Reading a binder swap by swap on an Asp/Glu racemase

Picture the surface first. The target is an Asp/Glu racemase from Pseudomonadota, and the patch covered by the binder is a mixed one. A greasy strand region carries F154 and T156, with N129 close by. A helix presents V146, E149 and K150, with P142 nearby and P61 on a neighboring loop. A polar loop runs through N197, S198, D199 and E200. The binder is a 67-residue minibinder that meets this patch with its first loop, helix 1, a connecting loop and helix 2. Every structure and every outcome here is computed, and no experiment has confirmed any of them.

Target sequence: MKKIGIVGGVSWISTVEYYKTICQLSHEHQHERAPEGPPAVPEIIIESLNINKSFNLRGQPGDDASWRQYEAYFRGALKRLEASGVDFAIIASNTPHNRYDSITEGIGVPVLNIFEEVAKECARNSVRNTLILGTAPTMSSPVFPVVLEKHGIFGTVPQADHDQAMIISLIDKLQAGENHAAAELIQGLAMTYLSMNSDERQSVCLSCTELPLAFPEFVDAPTFEMNGVLYLNTTIVHAKAAFDYAVSTNVA

Starting binder sequence: VSLDDPDDDRDLTDGDRRLLRRRVEVRGQALAQGMLTPEGREFIEDLLERAQRRLARDEERRRRTGR

Modelled complex:
């Protein structure tokens, strides 16, 4: 199995979810192929960054130069992981992927892009339309929608400011362990912004670690369907893609 | 089949028309905000034009059939 580098700590909860998912998939894979052997997991190096530092280094929308220190903070972690001998890396958070090209500049190992892996998952499920729910930086950046469109998927965010504010507030509540009416709020936004009368399949990207907590019975699933809408847990999709890459023979 | 496929000539549902109008709006806003790379701008411009042409073909067909 390939050795995995994880840029983590942004957040620690997200990092635990990636590690747990990869290890659980490894146990399932081992059981299917060599049940008599000891449990095999990939070798994993986690560099746990400081989330407060990453927030303080964030730049301003439309000002690329203002992001240089933020990008260098993540690039530095990837350089250290590369020097440690990982075969590839992931960044265990959605938001840094808005600066993916700059963060990965000069990195000599593959870095699996969460937006690309989610777009591939949409394509595998014949999804042509998705509503992106996430943090304010995620919903305000054109990067994820452009990646999706390159895969033939139309991605939008809630257009009304109050709908975005509701999702941002819900993320904070879910992080605090409050789940009251969370699923109903998300499903209501899906009905508002998706075209249920179209022949094209509709979906929602739960594009942070907290939003899947609104659906506790599905929190470990990469995808699930409710009321004709496919929901994608972008964290689990990305972690599964990392595991699949780790066990691949590269040319399989 | 994608609504952005230039060869797609199926009759549009009401949902498809709403979706294409939404695509025109969102793609137009993305271009106006000026946050795209030159390559991203060109790519989104092509998709905007495809959606506009698809809607124009649908409107012409509906006019010719009395709908």
């Amino acid at each position: 199995m390939k050795k995995i580098g994880i840029v983590g700590g942004v957040s620690w909860i997200s990092t635990v979810e990636y590690y747990k998912t990869i290890c659980q998939l490894s146990h399932e894979h081992q059981h299917e192929r060599a049940p008599e052997g000891p449990p095999a997991v990939p070798e994993i190096i986690i560099e746990s960054l400081n989330i407060n530092k990453s927030f303080n280094l964030r730049g301003q929308p439309g000002d690329d130069a203002s992001w240089r220190q933020y990008e260098a903070y993540f690039r530095g972690a990837l350089k250290r992981l590369e020097a440690s001998g990982v075969d590839f890396a992931i960044i265990a958070s959605n938001t840094p992927h808005n600066r993916y090209d700059s963060i990965t500049e000069g990195i000599g190992v593959p870095v699996l892009n969460i937006f690309e892996e989610v777009a591939k998952e949409c394509a595998r499920n014949s999804v042509r339309n998705t509503l992106i729910l996430g943090t304010a930086p995620t919903m305000s950046s054109p990067v994820f929608p452009v990646v999706l469109e390159k895969h033939g998927i139309f991605g939008t965010v809630p257009q009304a400011d109050h709908d975005q504010a509701m999702i941002i507030s819900l993320i904070d509540k879910l992080q605090a362990g409050e789940n009251h009416a969370a699923a109903e709020l998300i499903q209501g936004l899906a009905m508002t912004y998706l075209s249920m009368n179209s022949d094209e399949r509709q979906s929602v990207c739960l594009s942070c670690t907290e939003l899947p907590l609104a659906f506790p019975e599905f929190v470990d699933a990469p995808t699930f369907e409710m009321n004709g809408v496919l929901y994608l847990n972008t964290t689990i999709v990305h972690a599964k893609a990392a595991f699949d890459y780790a066990v691949s023979t590269n040319v399989a | 089949v994608s609504l952005d496929d230039p060869d797609d000539d199926r009759d549009l549902t009401d949902g498809d028309r709403r979706l294409l109008r939404r695509r025109v709006e969102v793609r137009g806003q993305a271009l106006a905000q000026g946050m795209l790379t030159p390559e991203g701008r060109e790519f989104i411009e092509d998709l905007l034009e495809r959606a506009q042409r698809r809607l124009a073909r649908d409107e012409e067909r509906r006019r010719r059939t009395g709908r």

In each step, one or more swaps are made in the parent, the best design so far. A swap set that beats the parent is carried forward; otherwise the parent stays.

1. What happens if V26A/R27Q trims two neighbors on helix 1? In the parent, binder V26 rests against target F154 and T156, while binder R27 forms a salt bridge with target E149. The pair is predicted to impair binding severely, and the parent stays. The model gives no trustworthy placement for A26 or Q27, so their contacts are unknown. A likely reason is that alanine offers less greasy surface and neutral glutamine cannot pair with E149's charge, but the step does not separate the two.

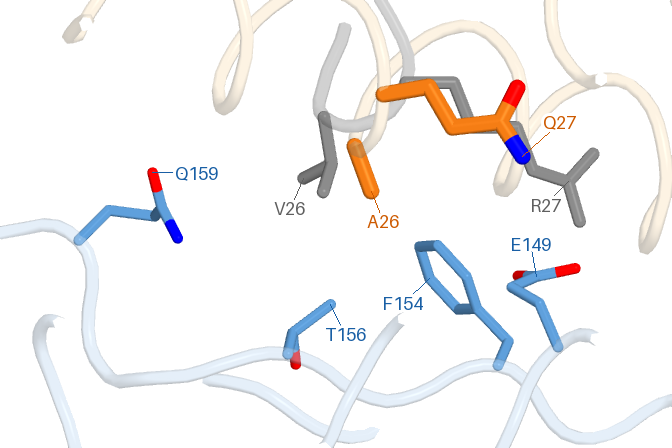
Binder swaps V26A and R27Q near target E149, F154, T156 and Q159, with the old side chains gray, the new ones orange and the target's residues blue. The close-ups each come from a single predicted structure, whose polar contacts are dashed; the text goes by what most predictions agree on, which may be fewer bonds.

2. Can the binder do without the acid at position 16 and take a hydroxyl at position 43? The swaps are D16A/F43Y. On helix 1, D16 hydrogen-bonds to target S198 and to the backbone of D199, though its negative charge also lies near D199's own. On helix 2, F43 lies against target E149 and K150. Predicted affinity decreases, and the parent is kept. Neither new side chain is placed reliably. Alanine cannot make D16's side-chain hydrogen bonds, which may explain part of the loss; the share due to Y43 is unknown.

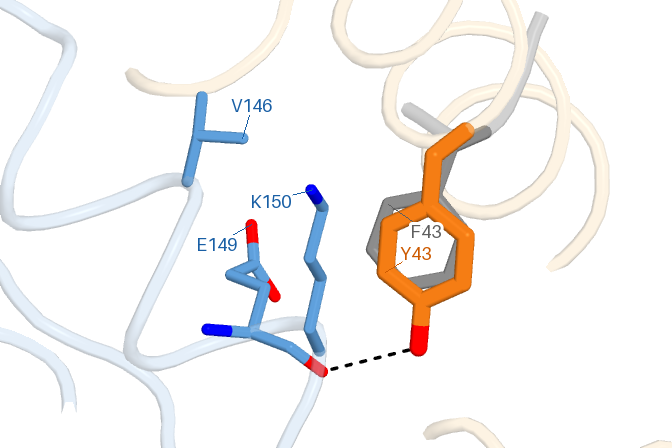
Binder swap F43Y, with target V146, E149 and K150.

3. Suppose F43Y is paired instead with a reshaped leucine, as L36I/F43Y. L36 sits in the loop between the helices and touches target P142; F43 again covers E149 and K150. Does this pairing fare differently? It is computed to be unfavorable, so the parent is unchanged. The new contacts cannot be read with confidence. Tyrosine has now appeared in two losing pairs, which is suggestive, yet isoleucine's different branching could equally matter here.

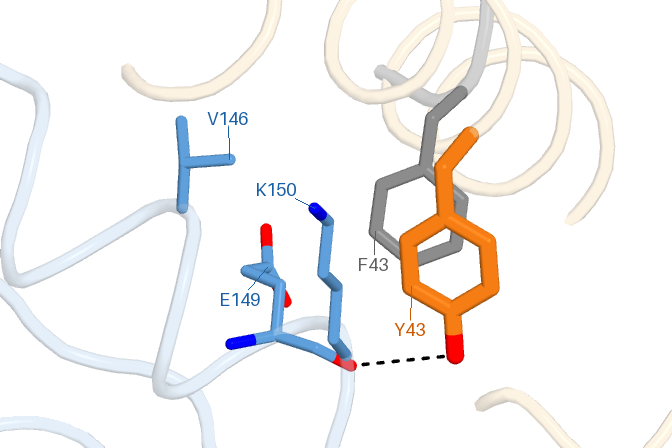
Binder swap F43Y, with target V146, E149 and K150.

4. How much do the arginines of helix 1 matter? R23Q/R27A removes two positive charges. R23 hydrogen-bonds to target N129, lies along F154 and forms a salt bridge with E200, while R27 pairs with E149. The double swap is predicted to destabilize the complex by a wide margin, and the parent holds. No dependable contacts are available for Q23 or A27. The probable cause is lost charge pairing with two target glutamates, although the blame cannot be divided between the positions.

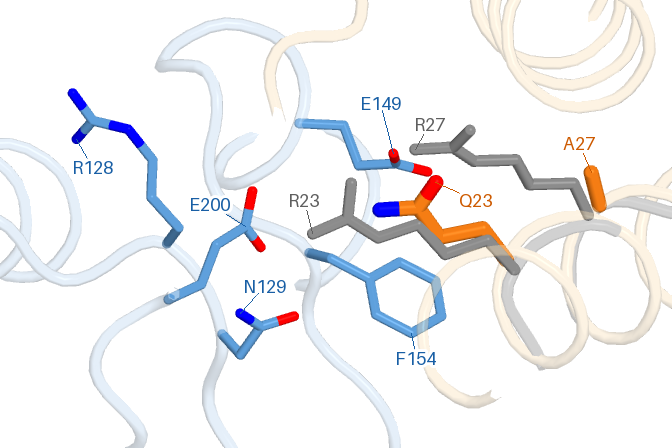
Binder swaps R23Q and R27A, with the variant laid onto the earlier design's pose and target R128, N129, E149, F154 and E200 drawn.

5. What if D16 gives up its charge but keeps a polar side chain, while R22 becomes the other common basic residue? The swaps are D16N/R22K. D16 still has its hydrogen bonds to S198 and D199's backbone, and still faces D199's like charge. R22, also on helix 1, only grazes target F154, Q159 and Y193. This time predicted affinity increases greatly, and the variant becomes the parent. N16 now hydrogen-bonds to S198 and to D199, including D199's backbone, and the side chain of K22 hydrogen-bonds to the backbone of Y193. Binder L19 also gains contact with S195 and S198, and I44 with E149. Relief of the repulsion between two acids is a plausible reason, but the two swaps came together and neither can claim the gain.

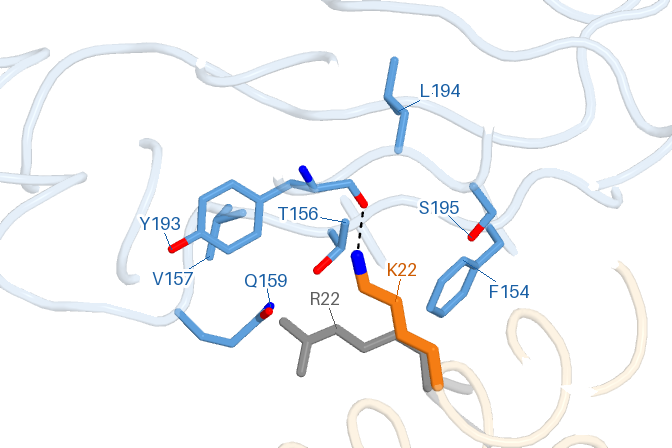
Binder swap R22K, with target F154, T156, V157, Q159, Y193, L194 and S195.

6. Does position 43 need an aromatic ring at all? F43L tests this alone. F43 lies over E149 and K150 on the target helix. The swap is predicted to improve binding, and L43 joins the parent. The new leucine covers the same two residues, while K22 now also reaches F154 and V26 touches T156. Since the direct contacts are alike, they do not fully explain the gain; perhaps a smaller, flexible greasy chain simply settles more easily here than a flat ring.

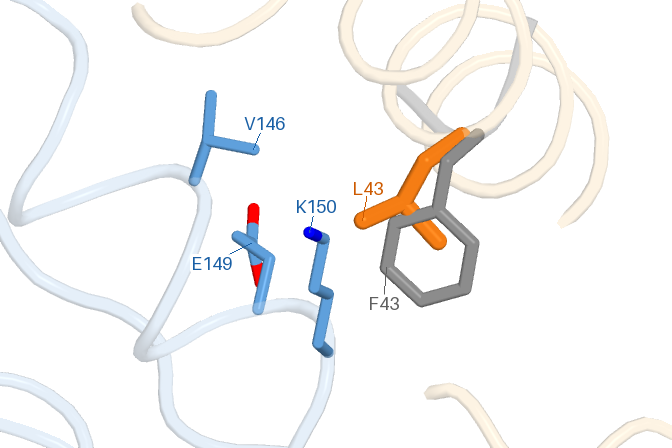
Binder swap F43L, with target V146, E149 and K150.

7. Could larger greasy residues turn faint contacts into strong ones? S2W/G15L tries it at two places. S2, in the first loop, lies only loosely near target R128 and E200; G15, at the start of helix 1, is just as loosely near N197 and S198. The pair is predicted to impair binding badly, and the parent remains. W2 does lie against R128, but L15 makes only slight contact with S195 and N197, and the whole pose shifts. L36 and Q33 gain contacts with V146 and P142 respectively, while L3 loses its backbone hydrogen bond and its packing at E200, and R10 loses its salt bridge with D199. The added bulk may push the binder out of its former position, though which residue does so is unclear.

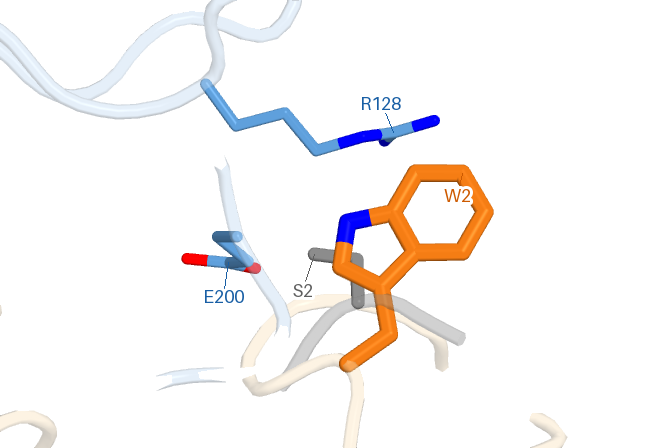
Binder swap S2W, with the old binder laid onto the new pose and target R128 and E200 drawn.

8. What does reversing a single charge do? R23E puts an acid where R23 bonds to N129, lies along F154 and pairs with E200. The swap is computed to be strongly unfavorable, and the parent stands. E23's contacts cannot be resolved. Here the change is isolated, and the simplest inference is electrostatic: a favorable pairing with E200 would become a repulsion.

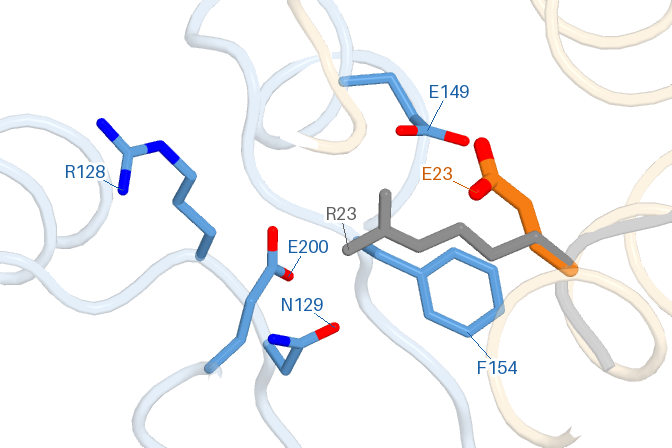
Binder swap R23E, with the variant laid onto the earlier design's pose and target R128, N129, E149, F154 and E200 drawn.

9. If leucine serves at position 43, would something smaller serve too? L43A cuts the side chain back to a single methyl group. L43 had been covering E149 and K150. Predicted affinity decreases sharply, and the parent is retained. A43 holds no lasting contact with the target, and L19 also loses its contact with E200. Alanine is probably too short to fill the space that leucine fills.

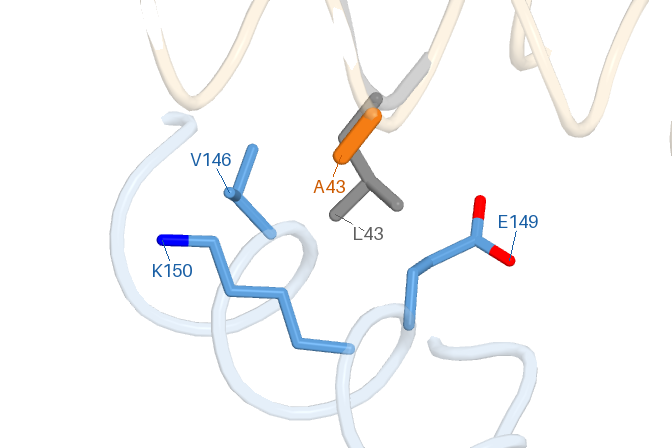
Binder swap L43A, with target V146, E149 and K150.

10. How about aromatic rings at both ends of the interface, with V1Y/L47F? V1, the first residue, only brushes target R128 and E200. L47, on helix 2, lies against E149. Together the swaps are predicted to destabilize the complex substantially, and the parent is unchanged. Neither new ring is positioned reliably, and the contacts give no explanation. Is the tyrosine at fault, or the phenylalanine? This step alone cannot say.

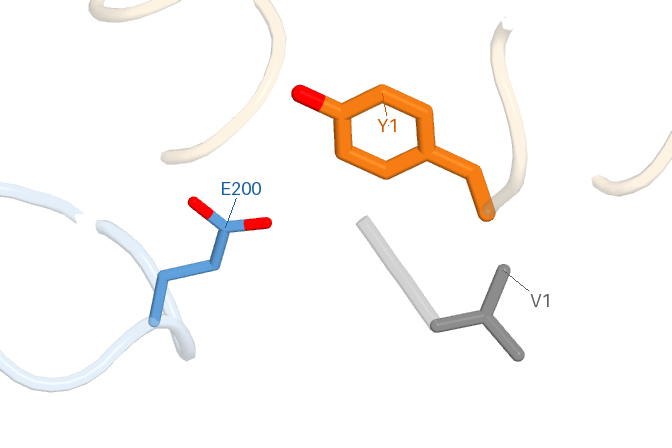
Binder swap V1Y, with the variant laid onto the earlier design's pose and target E200 drawn.

11. So what does L47F do on its own? The position is the same, with L47 resting against target E149, and nothing else changes. By itself the swap is predicted to impair binding by a large margin, leaving the parent in place. F47's contacts remain uncertain. Phenylalanine is bulkier and more rigid than leucine, and may not fit the space beside E149. It is enough to account for a large loss in the previous pair, so V1Y is left unjudged.

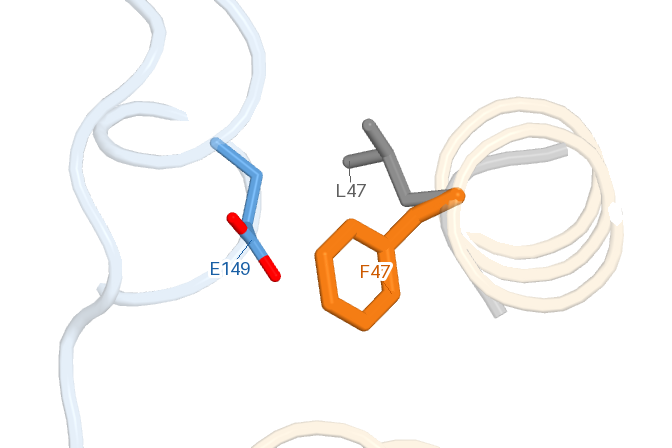
Binder swap L47F, with the variant laid onto the earlier design's pose and target E149 drawn.

12. Would more polar residues suit the polar loop better? G15T/L19N changes two residues of helix 1. G15 hardly meets N197 and S198, whereas L19 is buried against F154, S195, S198 and E200. The pair is computed to be very unfavorable, and the parent survives. New contacts do form: T15 lies against N197 and S198, N19 hydrogen-bonds to S195, and V1's backbone hydrogen-bonds to D199. But L3 loses its backbone hydrogen bond to E200, R10 its salt bridge with D199, and N16 its bond to S198. Replacing a greasy contact at F154 with a polar group is a likely cost, though T15 may contribute.

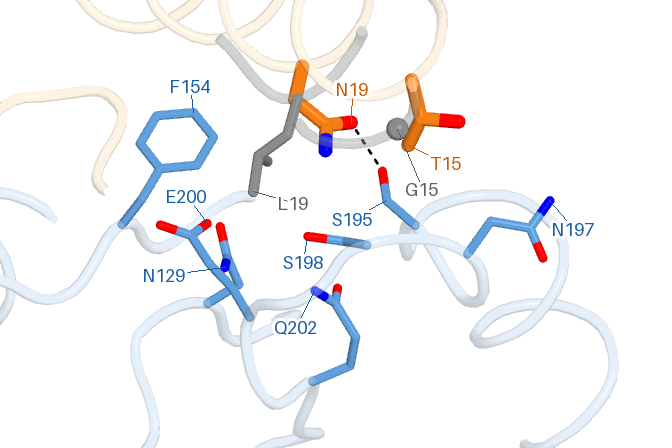
Binder swaps L19N and G15T, with target N129, F154, S195, N197, S198, E200 and Q202.

13. Is methionine special at position 35? M35L changes one greasy residue for another in the loop between the helices, where M35 touches target P61 and P142. The complex is predicted to bind about as well as before, so the parent is kept. L35 meets the same two prolines, while K22 loses its contact with F154 and V26 its contact with T156. The similar size and greasiness of the two side chains probably explain the near tie.

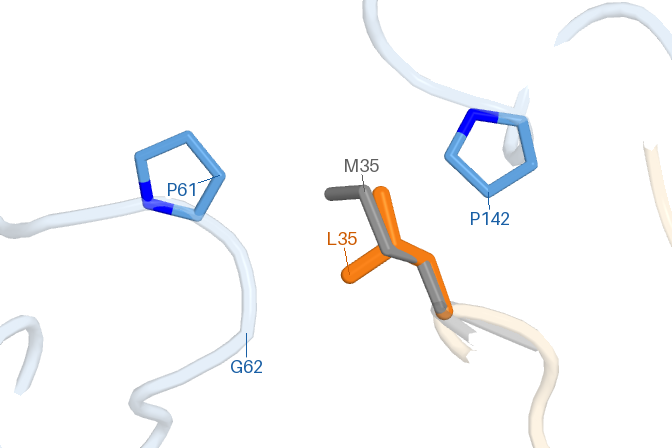
Binder swap M35L, with target P61, G62 and P142.

14. What remains if position 16 has no side chain at all? N16G/R18H asks this, along with a change at a neighbor on helix 1. N16 hydrogen-bonds to S198 and D199, while R18 comes only marginally close to N197. The pair is predicted to weaken binding, and the parent stays. G16 keeps no lasting contact, H18 touches S195 only lightly, R10 loses its salt bridge with D199, and K22 its contact with F154. Glycine has no side chain with which to replace asparagine's hydrogen bonds, a sensible partial reason, with H18's role unresolved.

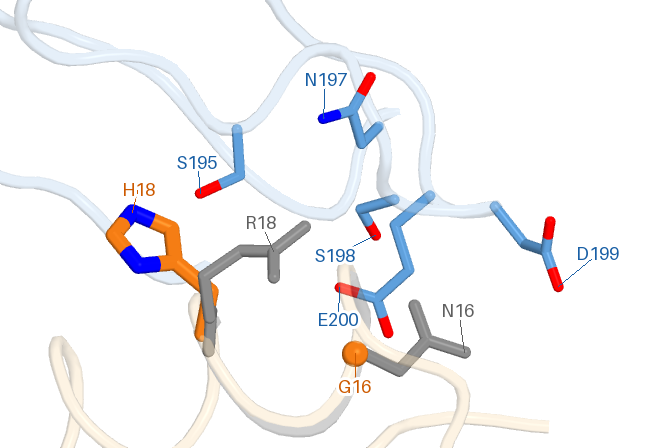
Binder swaps N16G and R18H, with target S195, N197, S198, D199 and E200.

15. Could a positive charge at position 47 court E149 while the ring returns at 43? The swaps are L43F/L47K. L43 covers E149 and K150, and L47 rests against E149. Predicted affinity decreases, and the parent remains. F43 meets the same pair of residues, but K47 makes only passing contact with E149 and forms no salt bridge. Binder E39 does gain one with K150, yet R10 loses its pairing with D199, and L19 its contacts with F154 and E200. Lysine may give up leucine's greasy contact without earning a charge pair in return, although F43 could share the cost.

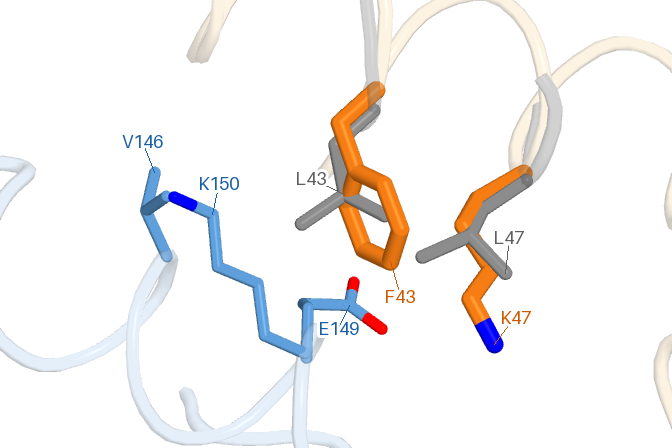
Binder swaps L43F and L47K, with target V146, E149 and K150.

16. Finally, can an acid replace the greasy residue at position 36? L36E/L47F combines that with the phenylalanine seen before. L36 touches P142, and L47 touches E149. The pair is predicted to impair binding heavily, and the parent is not replaced. No reliable contacts emerge for either residue. Since L47F alone is already costly, E36 cannot be judged here, even if a charged group looks a poor match for a proline.

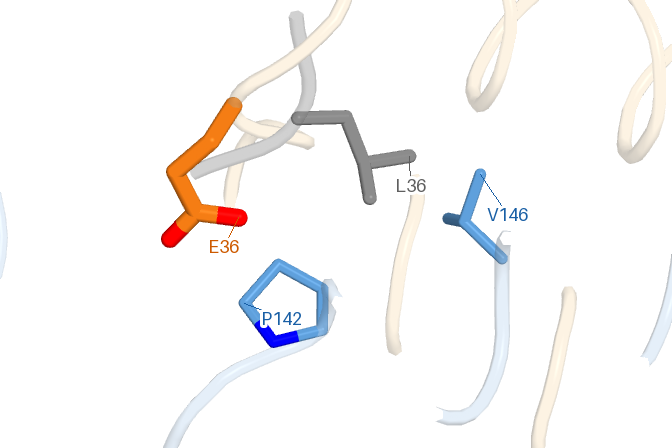
Binder swap L36E, with target P142 and V146.

The best design overall is therefore the starting binder with D16N/R22K/F43L, predicted to bind far better than the start.

Final binder sequence: VSLDDPDDDRDLTDGNRRLLRKRVEVRGQALAQGMLTPEGRELIEDLLERAQRRLARDEERRRRTGR

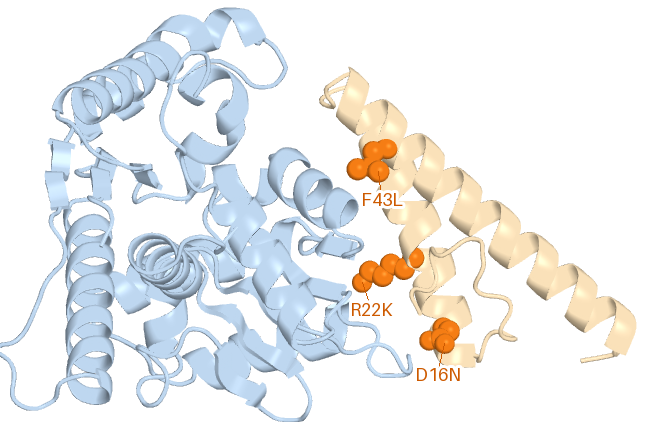
The whole final complex, with the target pale blue, the binder pale orange and the side chains that differ from the start as orange spheres.

What, then, does this target want from a binder? Across from its acidic residues, the predictions favor arginine. R23, facing E200, N129 and F154, has the clearest support, because reversing its charge alone is very costly. R27, facing E149, looks valuable too, but it was only ever changed alongside a neighbor.

Near S198 and D199, they favor a neutral side chain that can hydrogen-bond. Asparagine at position 16 fits this, while alanine and glycine appear only in losing pairs. Lysine at 22 arrived together with N16, so its own share is unknown.

Against E149 and K150, position 43 favors leucine: phenylalanine is predicted to be weaker, alanine much weaker, and tyrosine has no winning pair. Position 47 also favors leucine, and phenylalanine there is best avoided. Near the prolines, methionine and leucine serve equally at 35, and keeping leucine at 36 is the cautious choice. V26 and L19 probably supply needed greasy contact around F154, though neither was tested alone.

Finally, be wary of filling loose spots such as positions 2 and 15 with bulk, since the one attempt shifted the pose. New contacts are no guarantee of a better prediction if established ones, such as those of L3 and R10 with the polar loop, are lost in exchange.